The starting design was a 67-residue minibinder with three helices, set against an N-acetyltransferase domain-containing protein from the Microgenomates group. All structures and binding outcomes described here were computed, and none came from experiment.

Target sequence: MLGKIRQVKPGEAGLLRSIRLALVKENPRTFGILYETERRKPLKYFEDDIKKFSGSDSAIFFLEINGQIVGMAKVGRYDKKDLRTGYLSSMGVLKKYQGQGWGEKLLAFRLEWIRKNTKFKRVLMIIVDGNERMTKLAHKHGFSMISRGSFYRIPNTKFELKL

Starting binder sequence: MTRKEKLELLLNILEAIVKGQDKANAEGDYELWSKLEDMKNDLMNIIDKEGFYPFDAKEEVYKRMKQ

Folding the sequences together gives this model.
């Protein structure tokens, strides 16, 4: 069965928490979050997260295969005060389903959603240094490196796609 | 204060916040949990500005809490 990508619905905080924890446990460095931090977040935090990402220019997406949530991704503003700059974040696919092109499909889906639903003039993505797969994917889709930085002193690179 | 003493002080504060969040969770007090989350984020910035590694600081606190 082919998978589908869909927006998260109100009432799915439990599913969001479950996929977030599973992804962090498998690949904490890629997600940039510690499992011990994430597991301590109450269900209400995830309810609020869905609400926060339910605006006209924000969304959380699930990757669903055979009725199971096996991945996620987010889109929103890079900075609350900048209505023209989108931000791609929180993308992950469970290891069992990796290597099947879903990471690229999640990227492409979010870019199309942005074009249809927002007035963003550019899109940013931050990739941890050493993630060659995502770096190649960013370049393939027209992103260019614009700066280097870090999150909690873990090196990363900011990529930009002008729309 | 030595660099080691400063780090230990910041780790103790971080641990107290995380323990407070665990207690807030156990009592269903999301308002307190959320305020403590804001304080933790501010502390992470302080740890970073003092030249320590915030990710390592969190890992160390979680490790200590398991002992």
């Amino acid at each position: 069965m082919l998978g589908k990508i869909r927006q998260v619905k109100p009432g799915e905080a439990g599913l969001l928490r479950s996929i977030r924890l599973a992804l962090v446990k498998e690949n904490p460095r890629t997600f940039g979050i510690l499992y011990e931090t994430e597991r301590r977040k109450p269900l209400k935090y995830f309810e609020d997260d869905i609400k926060k990402f339910s605006g006209s220019d924000s969304a959380i997406f699930f990757l669903e295969i055979n009725g199971q949530i096996v991945g996620m991704a987010k889109v929103g503003r890079y900075d609350k005060k900048d209505l023209r700059t989108g931000y791609l974040s929180s993308m992950g696919v469970l290891k069992k389903y990796q290597g099947q092109g879903w990471g690229e499909k999640l990227l492409a889906f979010r870019l199309e959603w942005i074009r249809k639903n927002t007035k963003f003039k550019r899109v940013l993505m931050i990739i941890v240094d050493g993630n060659e797969r995502m770096t190649k994917l960013a370049h393939k889709h027209g992103f260019s490196m614009i700066s280097r930085g870090s999150f909690y002193r873990i090196p990363n690179t900011k990529f930009e796609l002008k729309l | 204060m030595t660099r080691k003493e400063k780090l230990e002080l910041l780790l103790n504060i971080l641990e107290a916040i995380v323990k407070g969040q665990d207690k807030a969770n156990a009592e269903g007090d999301y308002e307190l949990w959320s305020k403590l989350e804001d304080m933790k984020n501010d502390l992470m910035n302080i740890i970073d500005k003092e030249g320590f590694y915030p990710f390592d600081a969190k890992e160390e606190v979680y490790k200590r809490m398991k002992q």

The binder's first helix met target Arg40 through Val18, Asp22 and Asn25. On the second helix, Tyr30 and Trp33 lay against target Pro42 and Tyr45, while Met44, Asp48 and the following loop reached target Tyr152 and Arg153. The third helix placed Phe55 among target Gly32, Tyr152 and Ile154, and Tyr62 against target Leu34, Glu36, Thr37 and Arg40.

Each trial edited the best binder so far, called the parent sequence. Residues below belong to the binder unless labelled as the target's.

## Trial 1

Given Asp48Asn and Lys58Leu, the model expected improved binding. On the second helix, Asn48 gave up the aspartate's salt bridge to target Arg153, kept a backbone hydrogen bond to it and added packing against target Tyr152. On the third, Leu58 touched target Leu34 as lysine had, plausibly a better match for that nonpolar side chain. Both edits were carried forward, their separate contributions unknown.

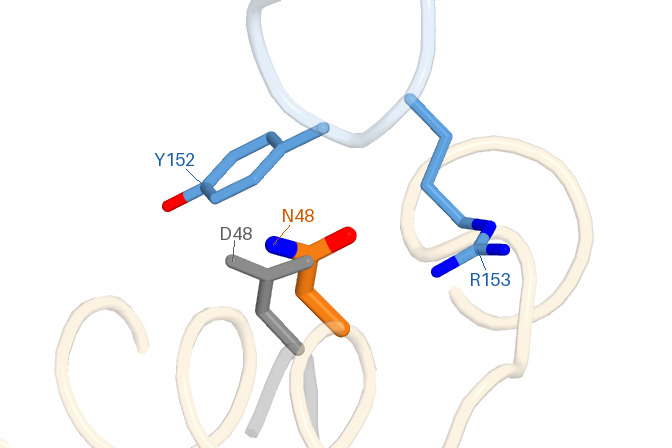
Asp48Asn beside target Tyr152 and Arg153, with the old side chain gray, the new one orange and target residues blue. Each close-up shows one of several predicted models, with close polar atoms joined by dashes; the text goes by what most predictions agree on, which may be fewer bonds.

## Trial 2

The predicted consequence of Phe55Ile and Glu59Pro, both on the third helix, was greatly weakened binding. Phe55 had contacted target Gly32, Leu34, Phe151, Tyr152 and Ile154, whereas isoleucine only grazed target Ile33 and Tyr152. Pro59 lost the glutamate's salt bridge to target Arg29 and, lacking a backbone amide hydrogen, may have disturbed the helix. Neither edit was kept.

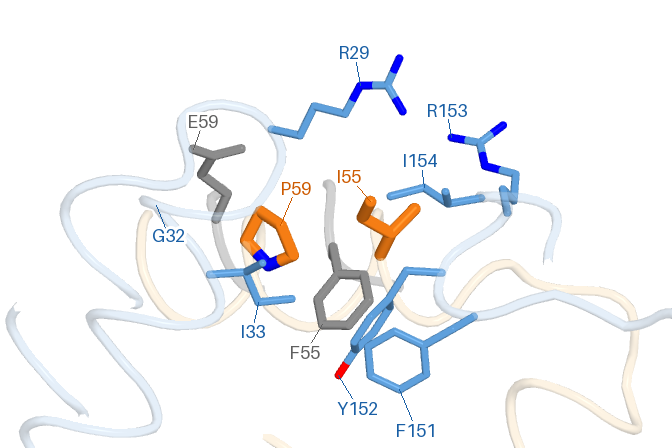
Phe55Ile and Glu59Pro with target Arg29, Ile33, Tyr152 and neighbouring residues.

## Trial 3

With Trp33Phe and Phe52Glu, modelled binding dropped sharply, and the binder adopted a different pose. Trp33 had spanned target Lys41, Pro42 and Tyr45, but the smaller ring reached only the tyrosine. In the loop, Glu52 found no stable partner despite the nearby positive charge of target Arg153. The parent sequence was retained.

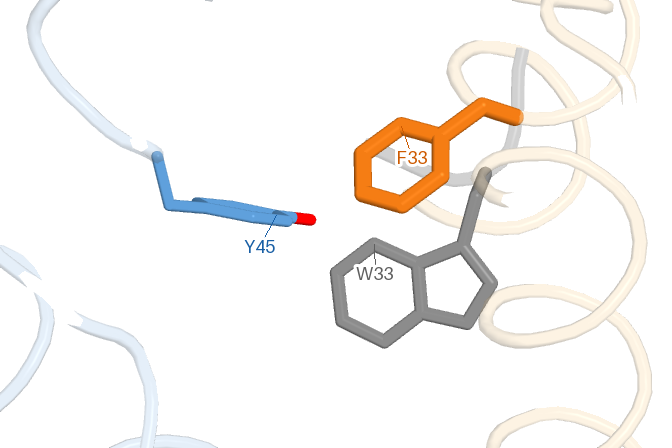
Trp33Phe beside target Tyr45, with the old binder superimposed on the new pose.

## Trial 4

Asp22Glu and Phe55Leu yielded a binder predicted to grip the target far less firmly than the parent sequence. Glu22 preserved the salt bridge to target Arg40, but Val18 and Asn25 lost hold of that residue, perhaps displaced by the longer acid. Leu55 retained only target Tyr152 from the ring's five partners. Both edits were discarded.

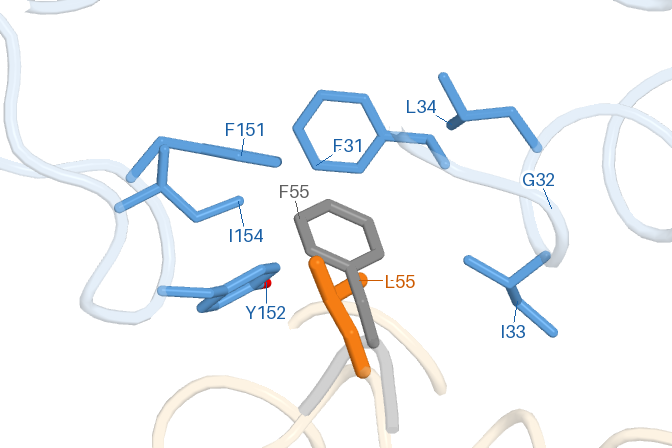
Phe55Leu among target Gly32, Leu34, Phe151, Tyr152 and Ile154.

## Trial 5

The model suggested that Asp22Asn and Asn45Tyr severely hindered recognition of the target. Neutral Asn22 could not form the salt bridge to target Arg40, and Val18 and Asn25 again lost their contacts there. The new tyrosine on the second helix made a backbone hydrogen bond with target Tyr152, evidently too little to compensate. Neither was adopted.

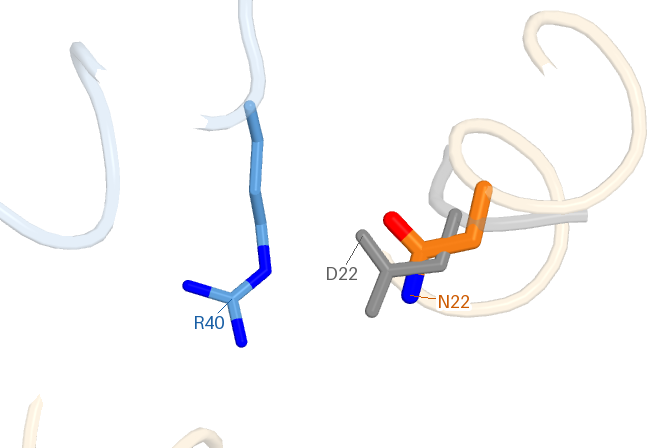
Asp22Asn beside target Arg40.

## Trial 6

Given Tyr30His and Phe55Met, the model expected diminished binding. Tyr30 had packed against target Pro42, Lys44 and Tyr45 and hydrogen-bonded to target Asp48, while the shorter histidine kept only the lysine contact. Flexible Met55 covered part of the ring's site but missed target Phe151 and Ile154. The parent sequence stood.

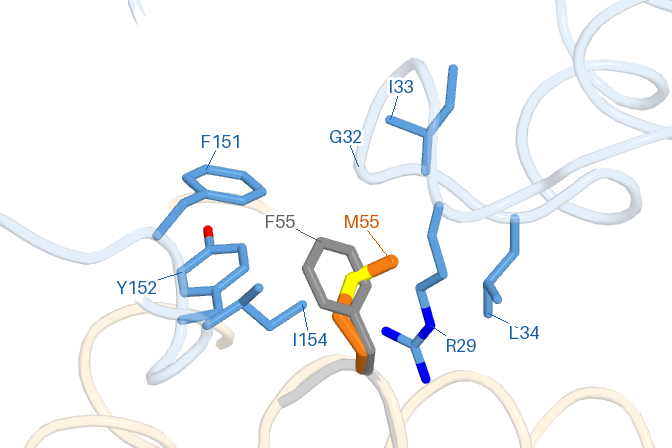
Phe55Met among target Gly32, Ile33, Leu34, Phe151, Tyr152 and Ile154.

## Trial 7

The computed consequence of Asp22Tyr and Gly51Trp was much weaker binding. The variant could not be placed reliably, so its contacts could not be interpreted. Tyrosine removed the charge that had paired with target Arg40, and tryptophan added bulk to a loop position near target Arg153. Either could have been disruptive, and both were dropped.

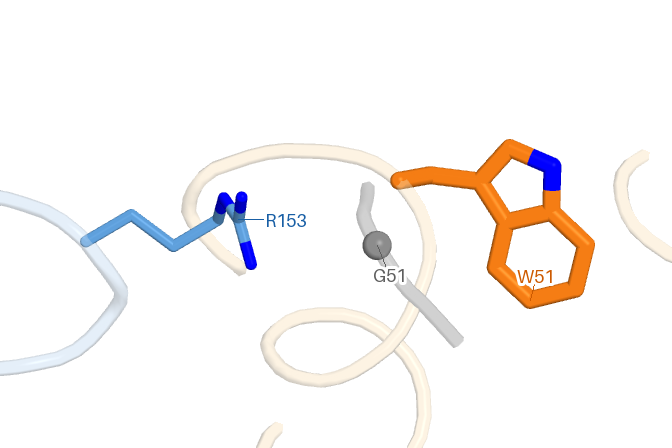
Gly51Trp near target Arg153, with the variant superimposed on the parent sequence's pose.

## Trial 8

Predicted binding fell steeply given Tyr30Glu and Trp33Gln. Again, no dependable binding arrangement emerged. The two rings had covered target Pro42 and Tyr45, a surface that flexible polar side chains would probably bury poorly, and glutamate may also have been repelled by target Asp48. The edits were not kept.

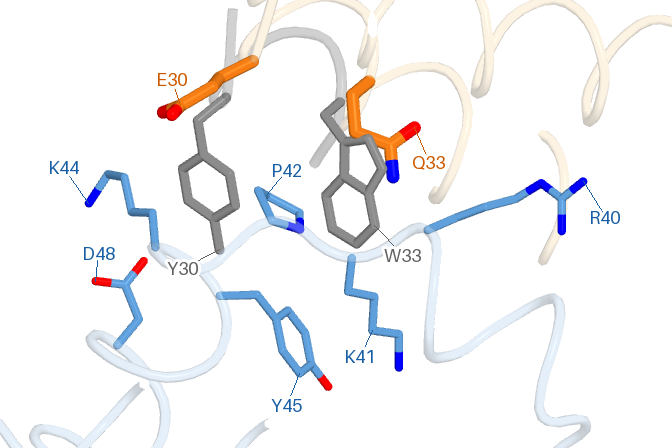
Trp33Gln and Tyr30Glu with target Lys41, Pro42, Lys44, Tyr45 and Asp48.

## Trial 9

Tyr53Asn and Tyr62Val produced a binder expected to hold the target less firmly. In the loop, Asn53 still rested against target Arg153. Val62, however, kept only target Glu36, giving up packing against target Leu34, Thr37 and Arg40 and the hydrogen bond to the threonine. That loss was the likelier cause, and the parent sequence remained.

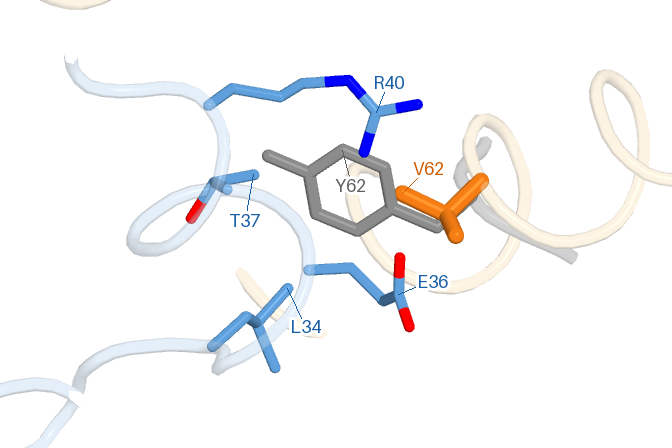
Tyr62Val with target Leu34, Glu36, Thr37 and Arg40.

## Trial 10

The model indicated that Phe52Gln and Leu58Lys strongly impaired recognition. The restored lysine left target Leu34 and merely brushed target Ile33 and Thr37, while Gln52 made no lasting contact. Met44 and Asn48 also came away from target Tyr152. The result was consistent with a preference for leucine at 58, although the loop edit could have contributed. Both were set aside.

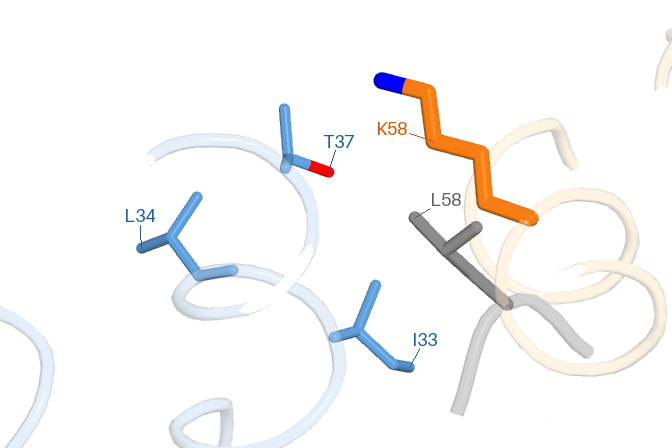
Leu58Lys with target Ile33, Leu34 and Thr37.

## Trial 11

Given Phe52Leu and Glu59Asp, the model expected reduced binding. The shorter Asp59 lost the salt bridge to target Arg29 and scarcely reached target Leu34. Leu52 lost the phenylalanine's faint contact with target Arg153, and Phe55 slipped off target Phe151. Aspartate's poor helix propensity may have mattered too. The parent sequence was unchanged.

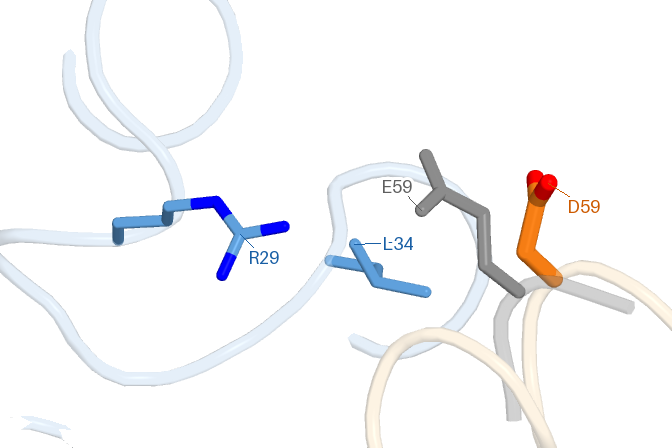
Glu59Asp with target Arg29 and Leu34.

## Trial 12

The predicted result of Asn45Phe, Gly51Tyr and Leu58Gln was a large loss of binding. Neither new ring engaged the target consistently, although the original residues had lightly touched target Tyr152 and Arg153. Gln58 exchanged nonpolar packing on target Leu34 for a hydrogen bond to target Thr37, and Met44 lost target Tyr152. None of the three was retained.

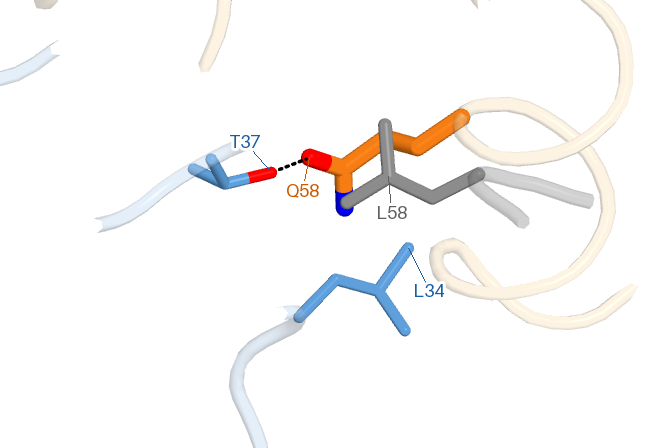
Leu58Gln with target Leu34 and Thr37.

## Trial 13

Modelled binding rose given Lys40Gln and Glu59Ala. On the second helix, Gln40 was as marginal to target Thr37 as lysine had been. Ala59 gave up the salt bridge to target Arg29 and most contact with target Leu34, showing the bridge to be dispensable in this variant. The contacts did not explain the gain, though alanine may have steadied the helix. Both edits entered the parent sequence.

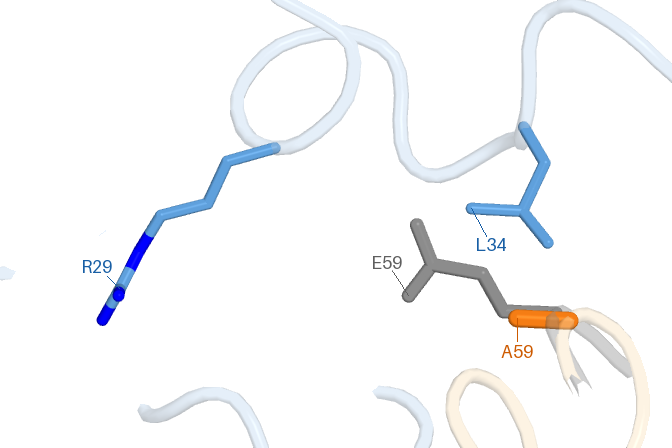
Glu59Ala with target Arg29 and Leu34.

## Trial 14

Leu11Lys, Asn45Asp and Tyr53Asn yielded a binder predicted to grip the target more firmly. Position 11, on the first helix, stayed outside the interface, and Asn53 maintained contact with target Arg153. Asp45 turned a glancing contact with target Tyr152 into packing and a hydrogen bond, for which a carboxylate is a good acceptor. Trp33 also gained packing and a backbone hydrogen bond with target Arg40. All three edits were carried forward, with none individually credited.

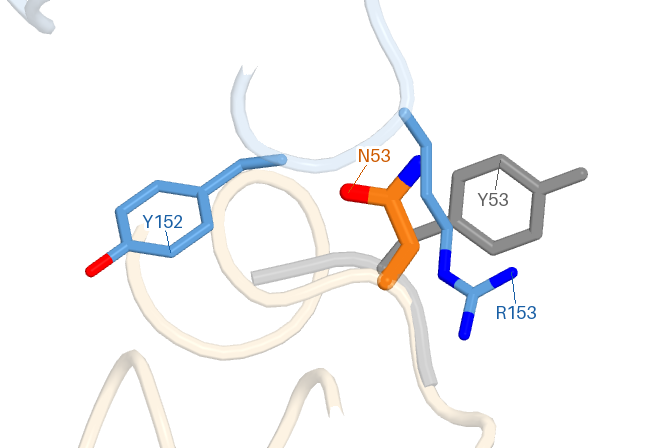
Tyr53Asn with target Tyr152 and Arg153.

## Trial 15

The model suggested that Asn41Glu and Asn48Met, both on the second helix, greatly hindered recognition. Met48 still lay against target Tyr152 but lost both hydrogen bonds that Asn48 now made with target Arg153. Glu41 found no partner, and Asp45 lost its hydrogen bond to target Tyr152. Packing alone appeared insufficient here, and neither edit was kept.

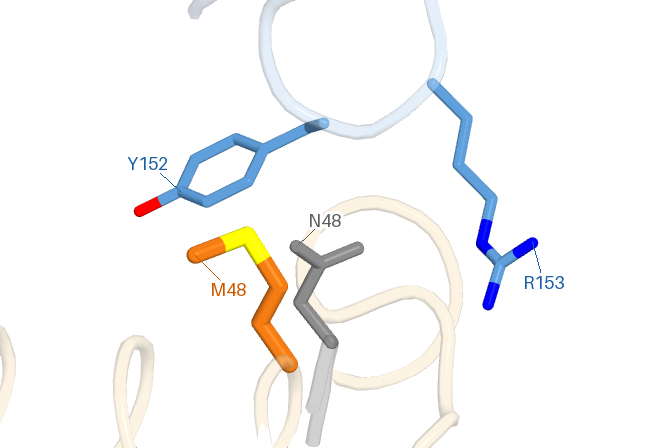
Asn48Met with target Tyr152 and Arg153.

## Trial 16

Given Met44Lys and Tyr62Glu, the model expected greatly diminished binding. The new lysine still packed against target Tyr152, but brought a charge to a previously nonpolar contact. Glu62 formed a salt bridge with target Arg40 while abandoning target Leu34 and Thr37. As with valine, losing the ring's broad coverage probably hurt. Both edits were discarded.

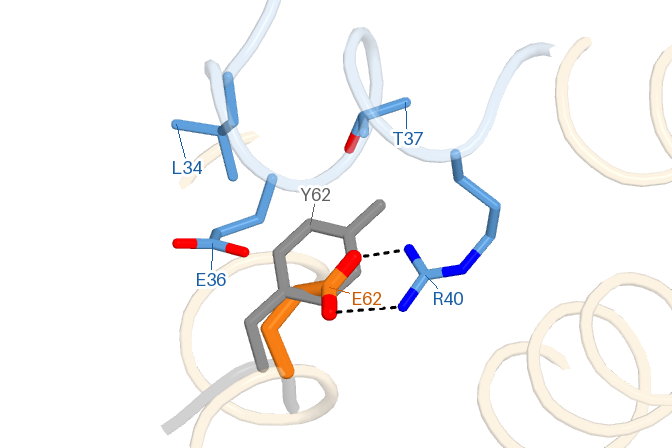
Tyr62Glu with target Leu34, Glu36, Thr37 and Arg40.

## Trial 17

The computed consequence of Tyr30His, Asp45Asn and Phe52Leu was weakened binding. His30 again reached only target Lys44. Asn45 kept the hydrogen bond to target Tyr152 without the packing, and Leu52 lost a backbone hydrogen bond that Phe52 made with target Arg153. The repeated loss of coverage at position 30 was a plausible contributor. The parent sequence stood.

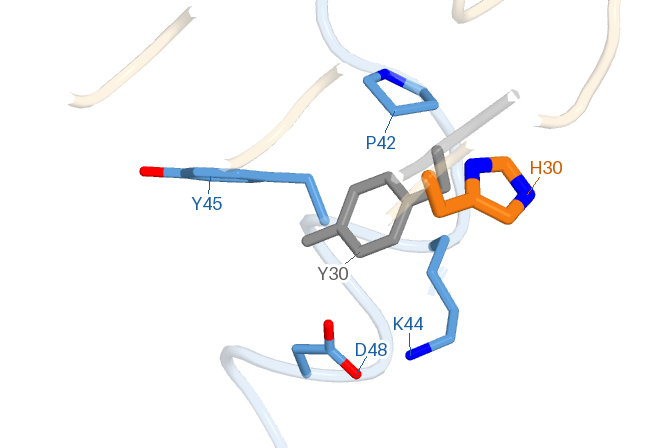
Tyr30His with target Pro42, Lys44, Tyr45 and Asp48.

## Trial 18

Predicted binding dropped given Asp22Glu, Phe55Met and Met65Asp. Glu22 kept the salt bridge to target Arg40, and Asp65 on the third helix added another, but Val18 lost its packing there and Asn25 and Trp33 their hydrogen bonds. Met55 again missed target Phe151 and Ile154. The extra charge pair apparently did not offset these losses, and the edits were dropped.

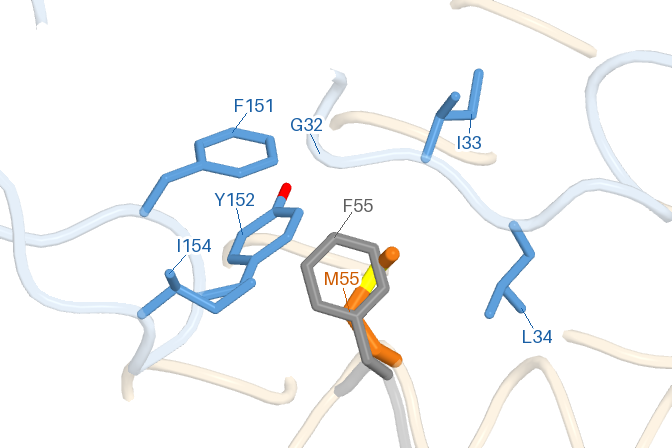
Phe55Met with target Gly32, Ile33, Leu34, Phe151, Tyr152 and Ile154.

## The final design

The best design came from trial 14 and carried Leu11Lys, Lys40Gln, Asn45Asp, Asp48Asn, Tyr53Asn, Lys58Leu and Glu59Ala. Its interface was modelled with confidence, and its predicted binding far exceeded that of the starting design.

Final binder sequence: MTRKEKLELLKNILEAIVKGQDKANAEGDYELWSKLEDMQNDLMDIINKEGFNPFDALAEVYKRMKQ

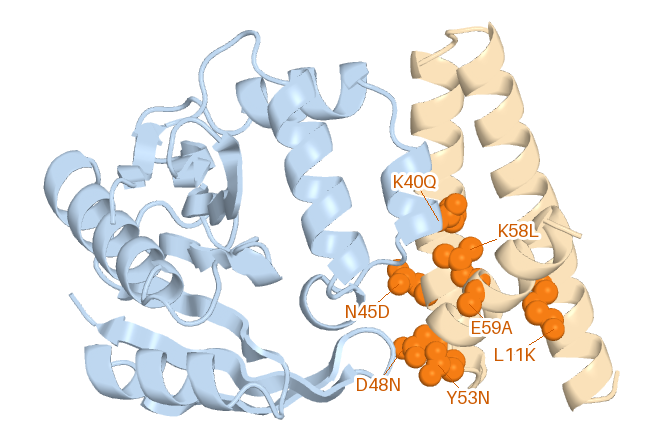
The final complex, with the target pale blue, the binder pale orange and side chains that differ from the start as orange spheres.

Because edits were always combined, preferences at individual positions remained inferences. The predictions favored four aromatic anchors: Tyr30 and Trp33 over target Pro42 and Tyr45, Phe55 between target Leu34 and the Phe151 to Ile154 segment, and Tyr62 across target Leu34, Thr37 and Arg40. They also favored a short acid at position 22 for target Arg40, nonpolar Met44 and Leu58 for target Tyr152 and Leu34, and compact hydrogen-bonding residues, Asp45 and Asn48, for target Tyr152 and Arg153. Alanine sufficed at 59, and phenylalanine was best left at 52.

The changes to avoid, according to the predictions, were shrinking the aromatic anchors or making them polar, lengthening or neutralizing Asp22, placing large rings at 45 or 51, and trading nonpolar packing for an extra salt bridge or hydrogen bond.